Antibody Fv variants against a DUF4325 domain-containing protein

Target, a DUF4325 domain-containing protein from Bacillales: MKISVKKVIDSNIAVSASKGELLFKEVSNALLQNDYVELDFSEITDLTTAFLNVAIGHLYKNFSSEELNEKLKLLNLDELDMYLVTQVIQRVKKNEEEEEEFKQLIKEVLDDGESSSY

Starting Fv, with heavy (HC) and light (LC) chains each numbered sequentially: VH: QVQLQESGPGLVKPSQTLSLTCSFSGFSLSDDASAVGWIRQPSGKGLEWLAHIFPDDKKSYNPSLKSRLTISKDTSKNQVSLKITSVTAADTAVYFCAHLNVEFRKYDYWGQGTLVTVSS VL: DIQMTQSTSSLSASVGDRVTITCRASQSISSQLNWYQQKPGKAVKLLIYYASSLASGVPSRFSGSGSGTDYTLTISSLQQEDFATYFCQQRLSLPYTFGQGTKLEIK

Computed backbone of the complex, before any changes:
Amino acid sequence: MKISVKKVIDSNIAVSASKGELLFKEVSNALLQNDYVELDFSEITDLTTAFLNVAIGHLYKNFSSEELNEKLKLLNLDELDMYLVTQVIQRVKKNEEEEEEFKQLIKEVLDDGESSSY
Amino acid sequence: QVQLQESGPGLVKPSQTLSLTCSFSGFSLSDDASAVGWIRQPSGKGLEWLAHIFPDDKKSYNPSLKSRLTISKDTSKNQVSLKITSVTAADTAVYFCAHLNVEFRKYDYWGQGTLVTVSS
Amino acid sequence: DIQMTQSTSSLSASVGDRVTITCRASQSISSQLNWYQQKPGKAVKLLIYYASSLASGVPSRFSGSGSGTDYTLTISSLQQEDFATYFCQQRLSLPYTFGQGTKLEIK
Repeated sequence: MKISVKKVIDSNIAVSASKGELLFKEVSNALLQNDYVELDFSEITDLTTAFLNVAIGHLYKNFSSEELNEKLKLLNLDELDMYLVTQVIQRVKKNEEEEEEFKQLIKEVLDDGESSSY
Repeated sequence: QVQLQESGPGLVKPSQTLSLTCSFSGFSLSDDASAVGWIRQPSGKGLEWLAHIFPDDKKSYNPSLKSRLTISKDTSKNQVSLKITSVTAADTAVYFCAHLNVEFRKYDYWGQGTLVTVSS
Repeated sequence: DIQMTQSTSSLSASVGDRVTITCRASQSISSQLNWYQQKPGKAVKLLIYYASSLASGVPSRFSGSGSGTDYTLTISSLQQEDFATYFCQQRLSLPYTFGQGTKLEIK
């Protein structure tokens, strides 16, 4: 399934979180239907982290990295755009790792407290 | 306020390596959306983009000079350096460093430039 | 590489005149164009980005327009401080390329 970013956000300017939410919903719906998704960034002239955090980054909160790597492809990004996308994805993955480490630490504290009458 | 300043040798002999340093303030190369680029201008001629470097150390070079260019950064010193090897008279120019706003694809702040002359 | 052509290398005008500087790309660049002002011995100044967006601190007498391959910079009422060379730059693809410049001289 190929999704035109320009058509979904009805603009060639991808800079706002609200436009990002439109794309996030479209992609999420397609992935929930077990479709393979190709996002086509043709004719997108400006791209910001505010848009990308919502449109792409939030997908990592609802879908696994393995699923997104298999089912989601991004097309027609230039060097600067690809740099921004990479930073958004790396930041989300780092935050997920830190969140899992924190959850494990909390689990260890709770288990230790139960054992030691803490 | 963003400020950039170039420093260089002034005079370089042919076949030597030209080394330039850009010192800047008002932004950091730890900001994902800030990069630093180098642009040069030969006397009486137009501007030529040379290279830029991102906070994650990703680099891009003008293909016409790629084999002779090396860009590097020192984030803790707020410095970016450019080296050009095997210089000739064609490398005589004013060299500028500039802040690249990655999100809006613009060189919004430039240094005043430094003249480098390649002469025997 | 995308070639940027400023067909006029030098332009003379009087204070108060409306001045138009043109820039043509060798292919469509979809408004991915910036304008810069250069004065001797001074840092280059960004005027316009994305063809028509005014950069911070730039007087409103400057404006940009155009699409596809053809773009213009307009100074609505020329001032004494506007003596400079003006460059367009495409920002669509690497290597970034500049027009050769238009030098604006006051009569």

All structures and binding effects described here were computed, and none was measured.

Candidate 1. HC H52→M, HC R105→M and LC Y96→V were made together in the starting design, the initial reference, whose pose was too uncertain to assign contacts. Predicted binding was weaker. The candidate had no reliable pose either, so contacts could not explain the result, and the mutations were dropped.

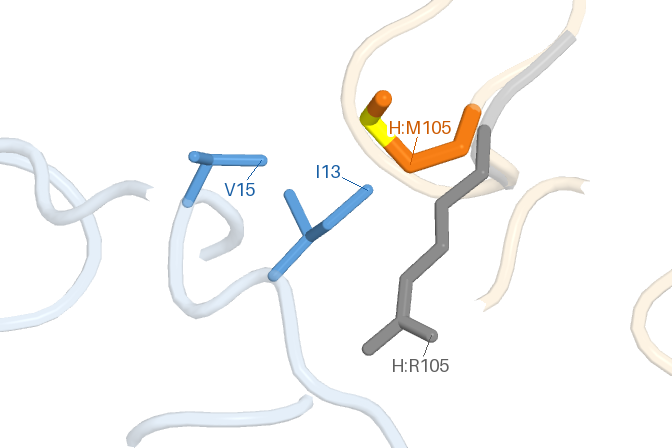
HC R105→M near target I13 and V15, with the old binder overlaid on the new pose (old side chain gray, new one orange, target residues blue). These views use one predicted model apiece and draw its polar contacts as dashes; a bond that most other predictions lack is treated as absent in the text.

Candidate 2. HC F54→L replaced an aromatic residue in CDR-H2 whose contacts were likewise unknown. Predicted affinity increased, and this candidate became the reference. The complex now had a defined pose, with HC L54 resting against target L80 and Y83. Leucine probably fitted this hydrophobic helix surface more easily than the larger, rigid ring.

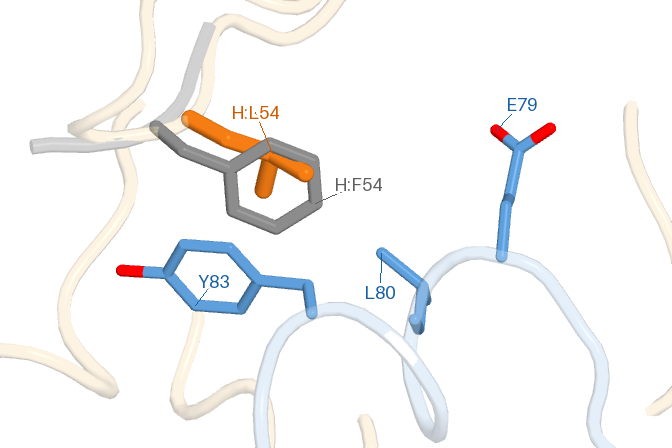
HC F54→L beside target E79, L80 and Y83.

Candidate 3. HC L54→V, HC E103→I and LC R91→E were combined. HC L54 had contacted target L80 and Y83, and LC R91 had formed a salt bridge with target D46. HC E103, in CDR-H3, had lain against target T48 and L84 and hydrogen-bonded to the side chain and backbone of T49. The candidate was a far poorer predicted binder, with no dependable pose. Lost hydrogen bonds and an acid facing target D46 were plausible causes, although their effects could not be separated.

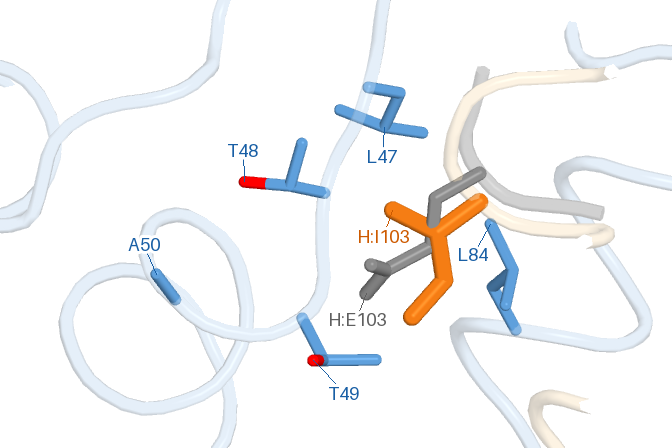
HC E103→I, overlaid on the reference pose near target T48, T49 and L84.

Candidate 4. HC R105→Y changed a CDR-H3 arginine that had formed salt bridges with target D78 and D81 and leaned on L80. The mutation was predicted to destabilize the complex greatly, and the Fv could no longer be placed reliably. Tyrosine offered bulk but no positive charge, which suggested that pairing with the aspartates mattered.

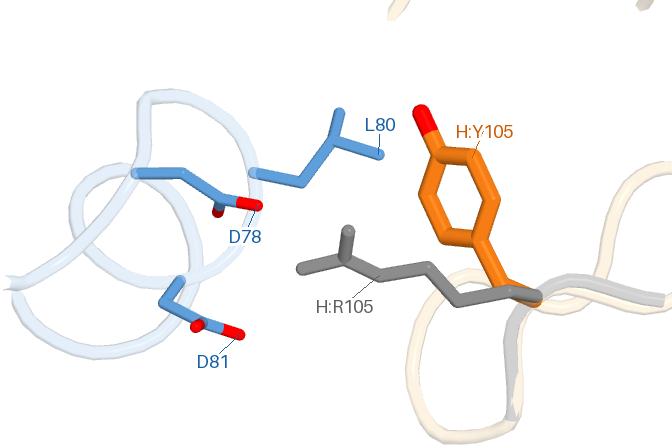
HC R105→Y, overlaid on the reference pose near target D78, L80 and D81.

Candidate 5. HC S60→H was joined by LC Q32→L and LC R91→L. HC S60 had hydrogen-bonded to target E79, LC Q32 had grazed target T45, and LC R91 had paired with target D46. Predicted affinity decreased sharply, leaving the pose unresolved. Removing polar partners from target acids may have been costly, but no single mutation could be blamed.

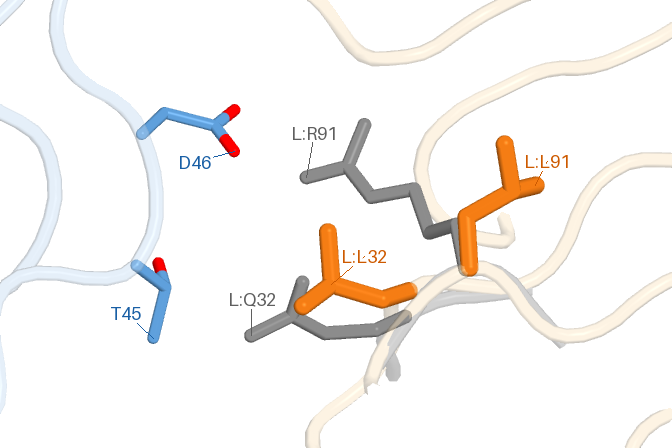
LC R91→L and Q32→L, overlaid on the reference pose near target T45 and D46.

Candidate 6. HC D56→V altered a CDR-H2 aspartate that had sat against target Y83. Predicted binding was much weaker, and no clear pose emerged. That contact alone did not explain so large a loss. Aspartate may have supported a loop shape that the branched, nonpolar valine could not.

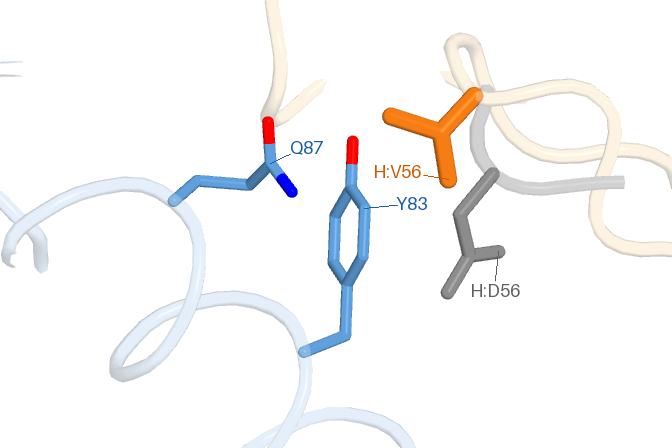
HC D56→V near target Y83 and Q87.

Candidate 7. LC R91→K exchanged one positive side chain for another in CDR-L3, where arginine had made the salt bridge to target D46. The exchange was expected to reduce affinity. Lysine lost the bridge and only brushed target T45. Charge alone seemed insufficient here, perhaps because reaching the aspartate took arginine's length and broad guanidinium group.

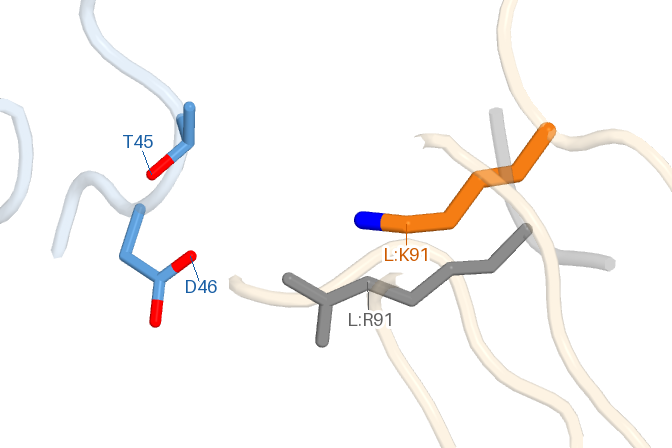
LC R91→K beside target T45 and D46.

Candidate 8. HC A33→V enlarged a CDR-H1 residue that had made no consistent contact with the target. The mutation was predicted to stabilize the complex, and it joined HC L54 in the reference. Valine made light contact with target T49 and L84. It may have filled a little space at the interface, though such faint contacts were only a partial explanation.

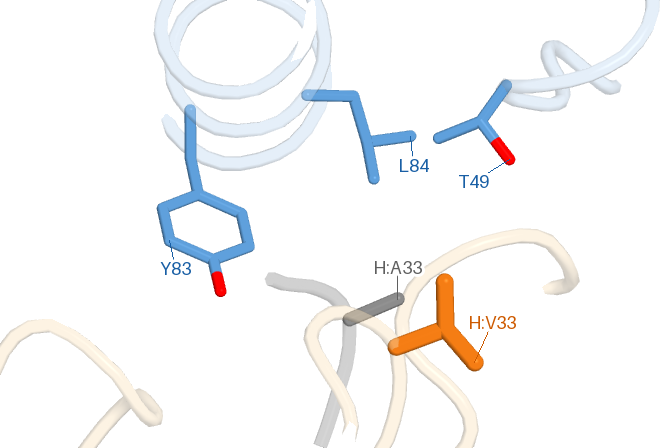
HC A33→V near target T49, Y83 and L84.

Candidate 9. HC V102→Y, HC R105→G and LC Q32→Y came together. HC V102 had nestled against target L80, Y83 and L84, HC R105 had bridged target D78 and D81, and LC Q32 had skimmed target I44 and T45. Predicted affinity fell steeply, and the pose became uncertain. Tyrosine may have crowded the helix, while glycine removed a charge and possibly loosened CDR-H3, but the individual effects remained unknown.

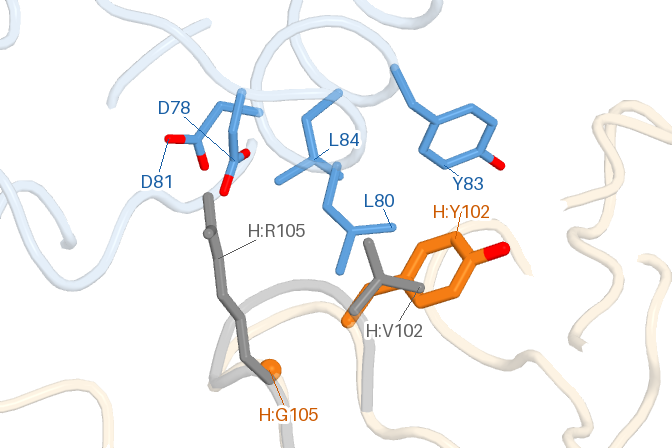
HC V102→Y and R105→G, overlaid on the reference pose near target D78, L80, D81, Y83 and L84.

Candidate 10. HC R105→L put an aliphatic side chain where arginine had engaged target D78, D81 and L80. This made a much poorer predicted binder, without a trustworthy pose. Leucine could in principle have packed against target L80, so the result pointed again to the missing salt bridges.

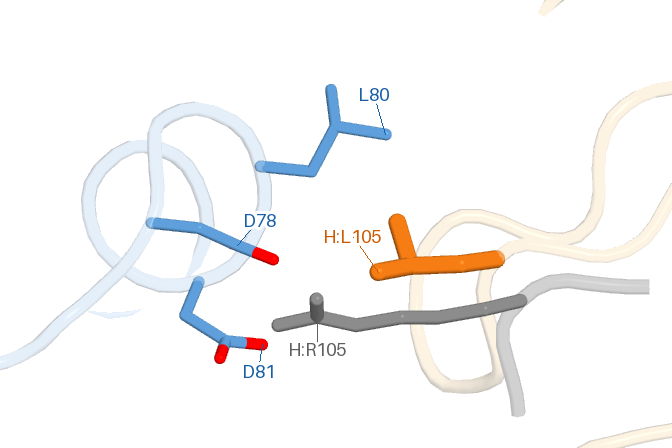
HC R105→L near target D78, L80 and D81.

Candidate 11. HC P55→F and HC D56→F were combined with LC Y96→D. Both HC residues had rested on target Y83, and LC Y96 had just reached target L80. The set was expected to reduce affinity severely, and new contacts could not be assigned. Adjacent phenylalanines might have distorted CDR-H2, or the new aspartate might have been repelled by nearby target acids.

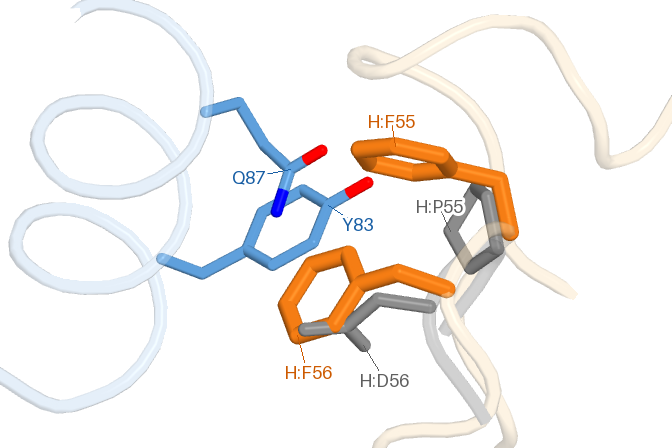
HC P55→F and D56→F, overlaid on the reference pose near target Y83 and Q87.

Candidate 12. HC V33→A, HC V36→A and HC R105→Y were applied together. HC V33 had lightly touched target T49 and L84, HC V36 had lacked a steady target contact, and HC R105 had paired with target D78 and D81. Predicted binding was far weaker, with no settled pose. The tyrosine mutation had caused a large loss by itself in candidate 4 and could have sufficed here, so little was learned about HC position 36.

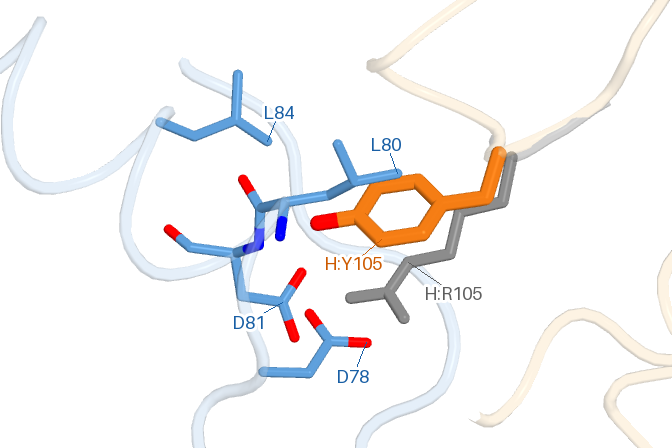
HC R105→Y, overlaid on the reference pose near target D78, L80, D81 and L84.

Candidate 13. HC V33→T, HC R105→K and LC L94→V were introduced as a set. HC V33 had grazed target T49 and L84, HC R105 had engaged target D78, D81 and L80, and LC L94 had brushed target E79. The combination was expected to enhance affinity and became the reference. Each new residue kept its predecessor's contacts, and LC Y96 gained a hydrogen bond to target E79. A subtle adjustment of fit seemed likely, though this candidate alone could not show which mutation was responsible.

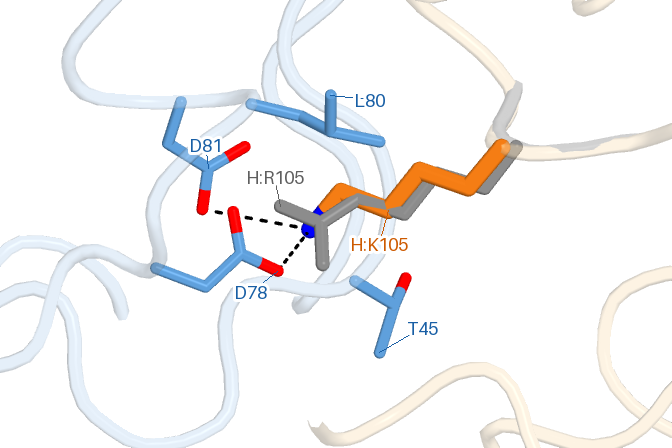
HC R105→K near target T45, D78, L80 and D81.

Candidate 14. HC K105→R restored arginine where lysine had bridged target D78 and D81 and contacted L80. Predicted affinity decreased, so lysine stayed. Arginine made the same contacts, but LC Y96 lost its hydrogen bond to target E79 while LC Y50 gained one to target T45. This isolated a preference for lysine in this background, possibly because the shorter side chain let the LC sit more favorably.

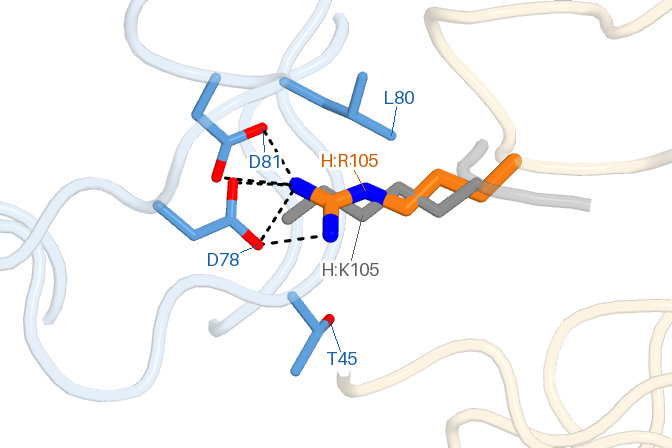
HC K105→R near target T45, D78, L80 and D81.

Candidate 15. HC L54→Q placed a polar amide where leucine had lain against target L80 and Y83. It was predicted to destabilize the complex substantially. Glutamine kept the contact with target Y83 but lost L80. HC H52 and LC Y96 also lost their hydrogen bonds to target E79, which now touched HC K58. Leucine's hydrophobic fit apparently helped hold the neighboring polar contacts in place.

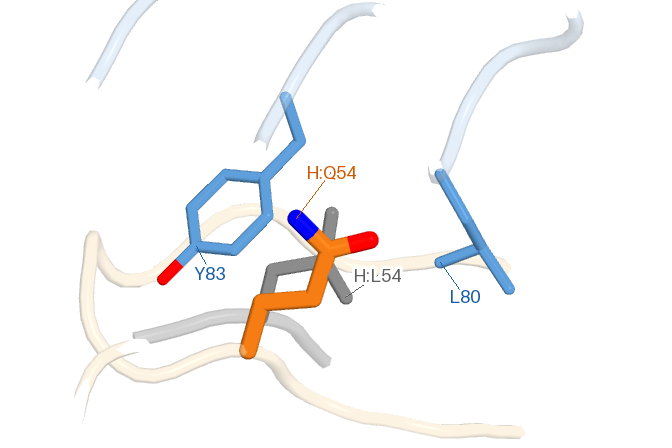
HC L54→Q beside target L80 and Y83.

Candidate 16. HC D56→I, HC V102→Y and HC E103→T were made at once. HC D56 had touched target Y83, HC V102 had covered target L80, Y83 and L84, and HC E103 had hydrogen-bonded to target T49 while contacting T48 and L84. The result was a far poorer predicted binder whose placement was unclear. Threonine was probably too short to replace glutamate, but crowding by tyrosine or loss of the aspartate could also have contributed.

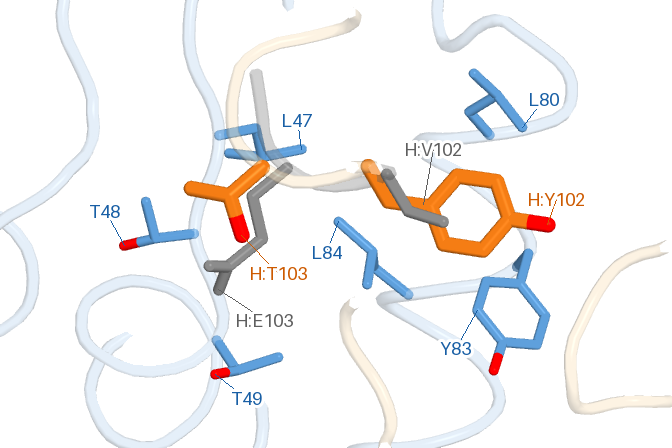
HC V102→Y and E103→T, overlaid on the reference pose near target T48, T49, L80, Y83 and L84.

Candidate 17. HC K105→D reversed the charge of the residue that had paired with target D78 and D81 and leaned on L80. Predicted binding became much weaker, and no reliable pose remained. A short acidic side chain could not make those salt bridges and probably repelled both aspartates.

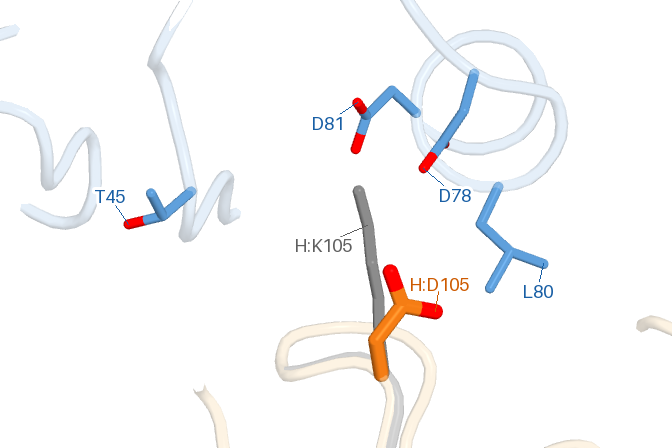
HC K105→D, overlaid on the reference pose near target T45, D78, L80 and D81.

The best design overall was candidate 13, which differed from the start by HC A33→T, HC F54→L, HC R105→K and LC L94→V. Its predicted binding was far stronger than that of the starting Fv, and its interface was modelled with moderate confidence.

Final sequence: VH: QVQLQESGPGLVKPSQTLSLTCSFSGFSLSDDTSAVGWIRQPSGKGLEWLAHILPDDKKSYNPSLKSRLTISKDTSKNQVSLKITSVTAADTAVYFCAHLNVEFKKYDYWGQGTLVTVSS VL: DIQMTQSTSSLSASVGDRVTITCRASQSISSQLNWYQQKPGKAVKLLIYYASSLASGVPSRFSGSGSGTDYTLTISSLQQEDFATYFCQQRLSVPYTFGQGTKLEIK

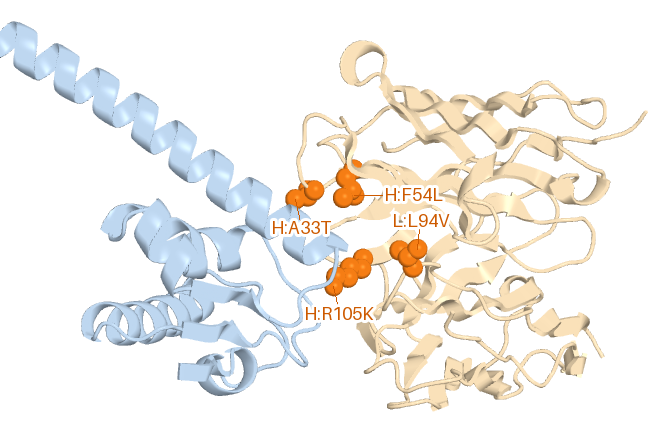
The whole final complex, with the target pale blue, the binder pale orange and the side chains that differ from the start as orange spheres.

Against this target, the predictions favored compact hydrophobic packing surrounded by well-matched polar contacts. The helical patch of target L80, Y83 and L84 suited leucine at HC 54 and valine at HC 102, with HC P55 and D56 also resting on Y83. The target's acids called for specific positive partners: lysine ahead of arginine at HC 105 for D78 and D81, but arginine ahead of lysine at LC 91 for D46.

The favored design also kept glutamate at HC 103 to hydrogen-bond with target T49, and HC H52, HC S60 and LC Y96 as polar partners for target E79. HC D32 formed a salt bridge with target R91, while the aromatic HC F104 and LC Y50 covered the target loop at T45, D46 and T48, although these three binder positions were never varied. At HC 33, valine was preferred to alanine, and threonine kept the same light contacts.

The predictions argued against neutral or acidic residues at HC 105, phenylalanine or glutamine at HC 54, and valine at HC 56. Bulky aromatics at HC 55, 56 or 102, replacement of HC E103 and loss of the charge at LC 91 also looked unfavorable, though these were seen only alongside other mutations.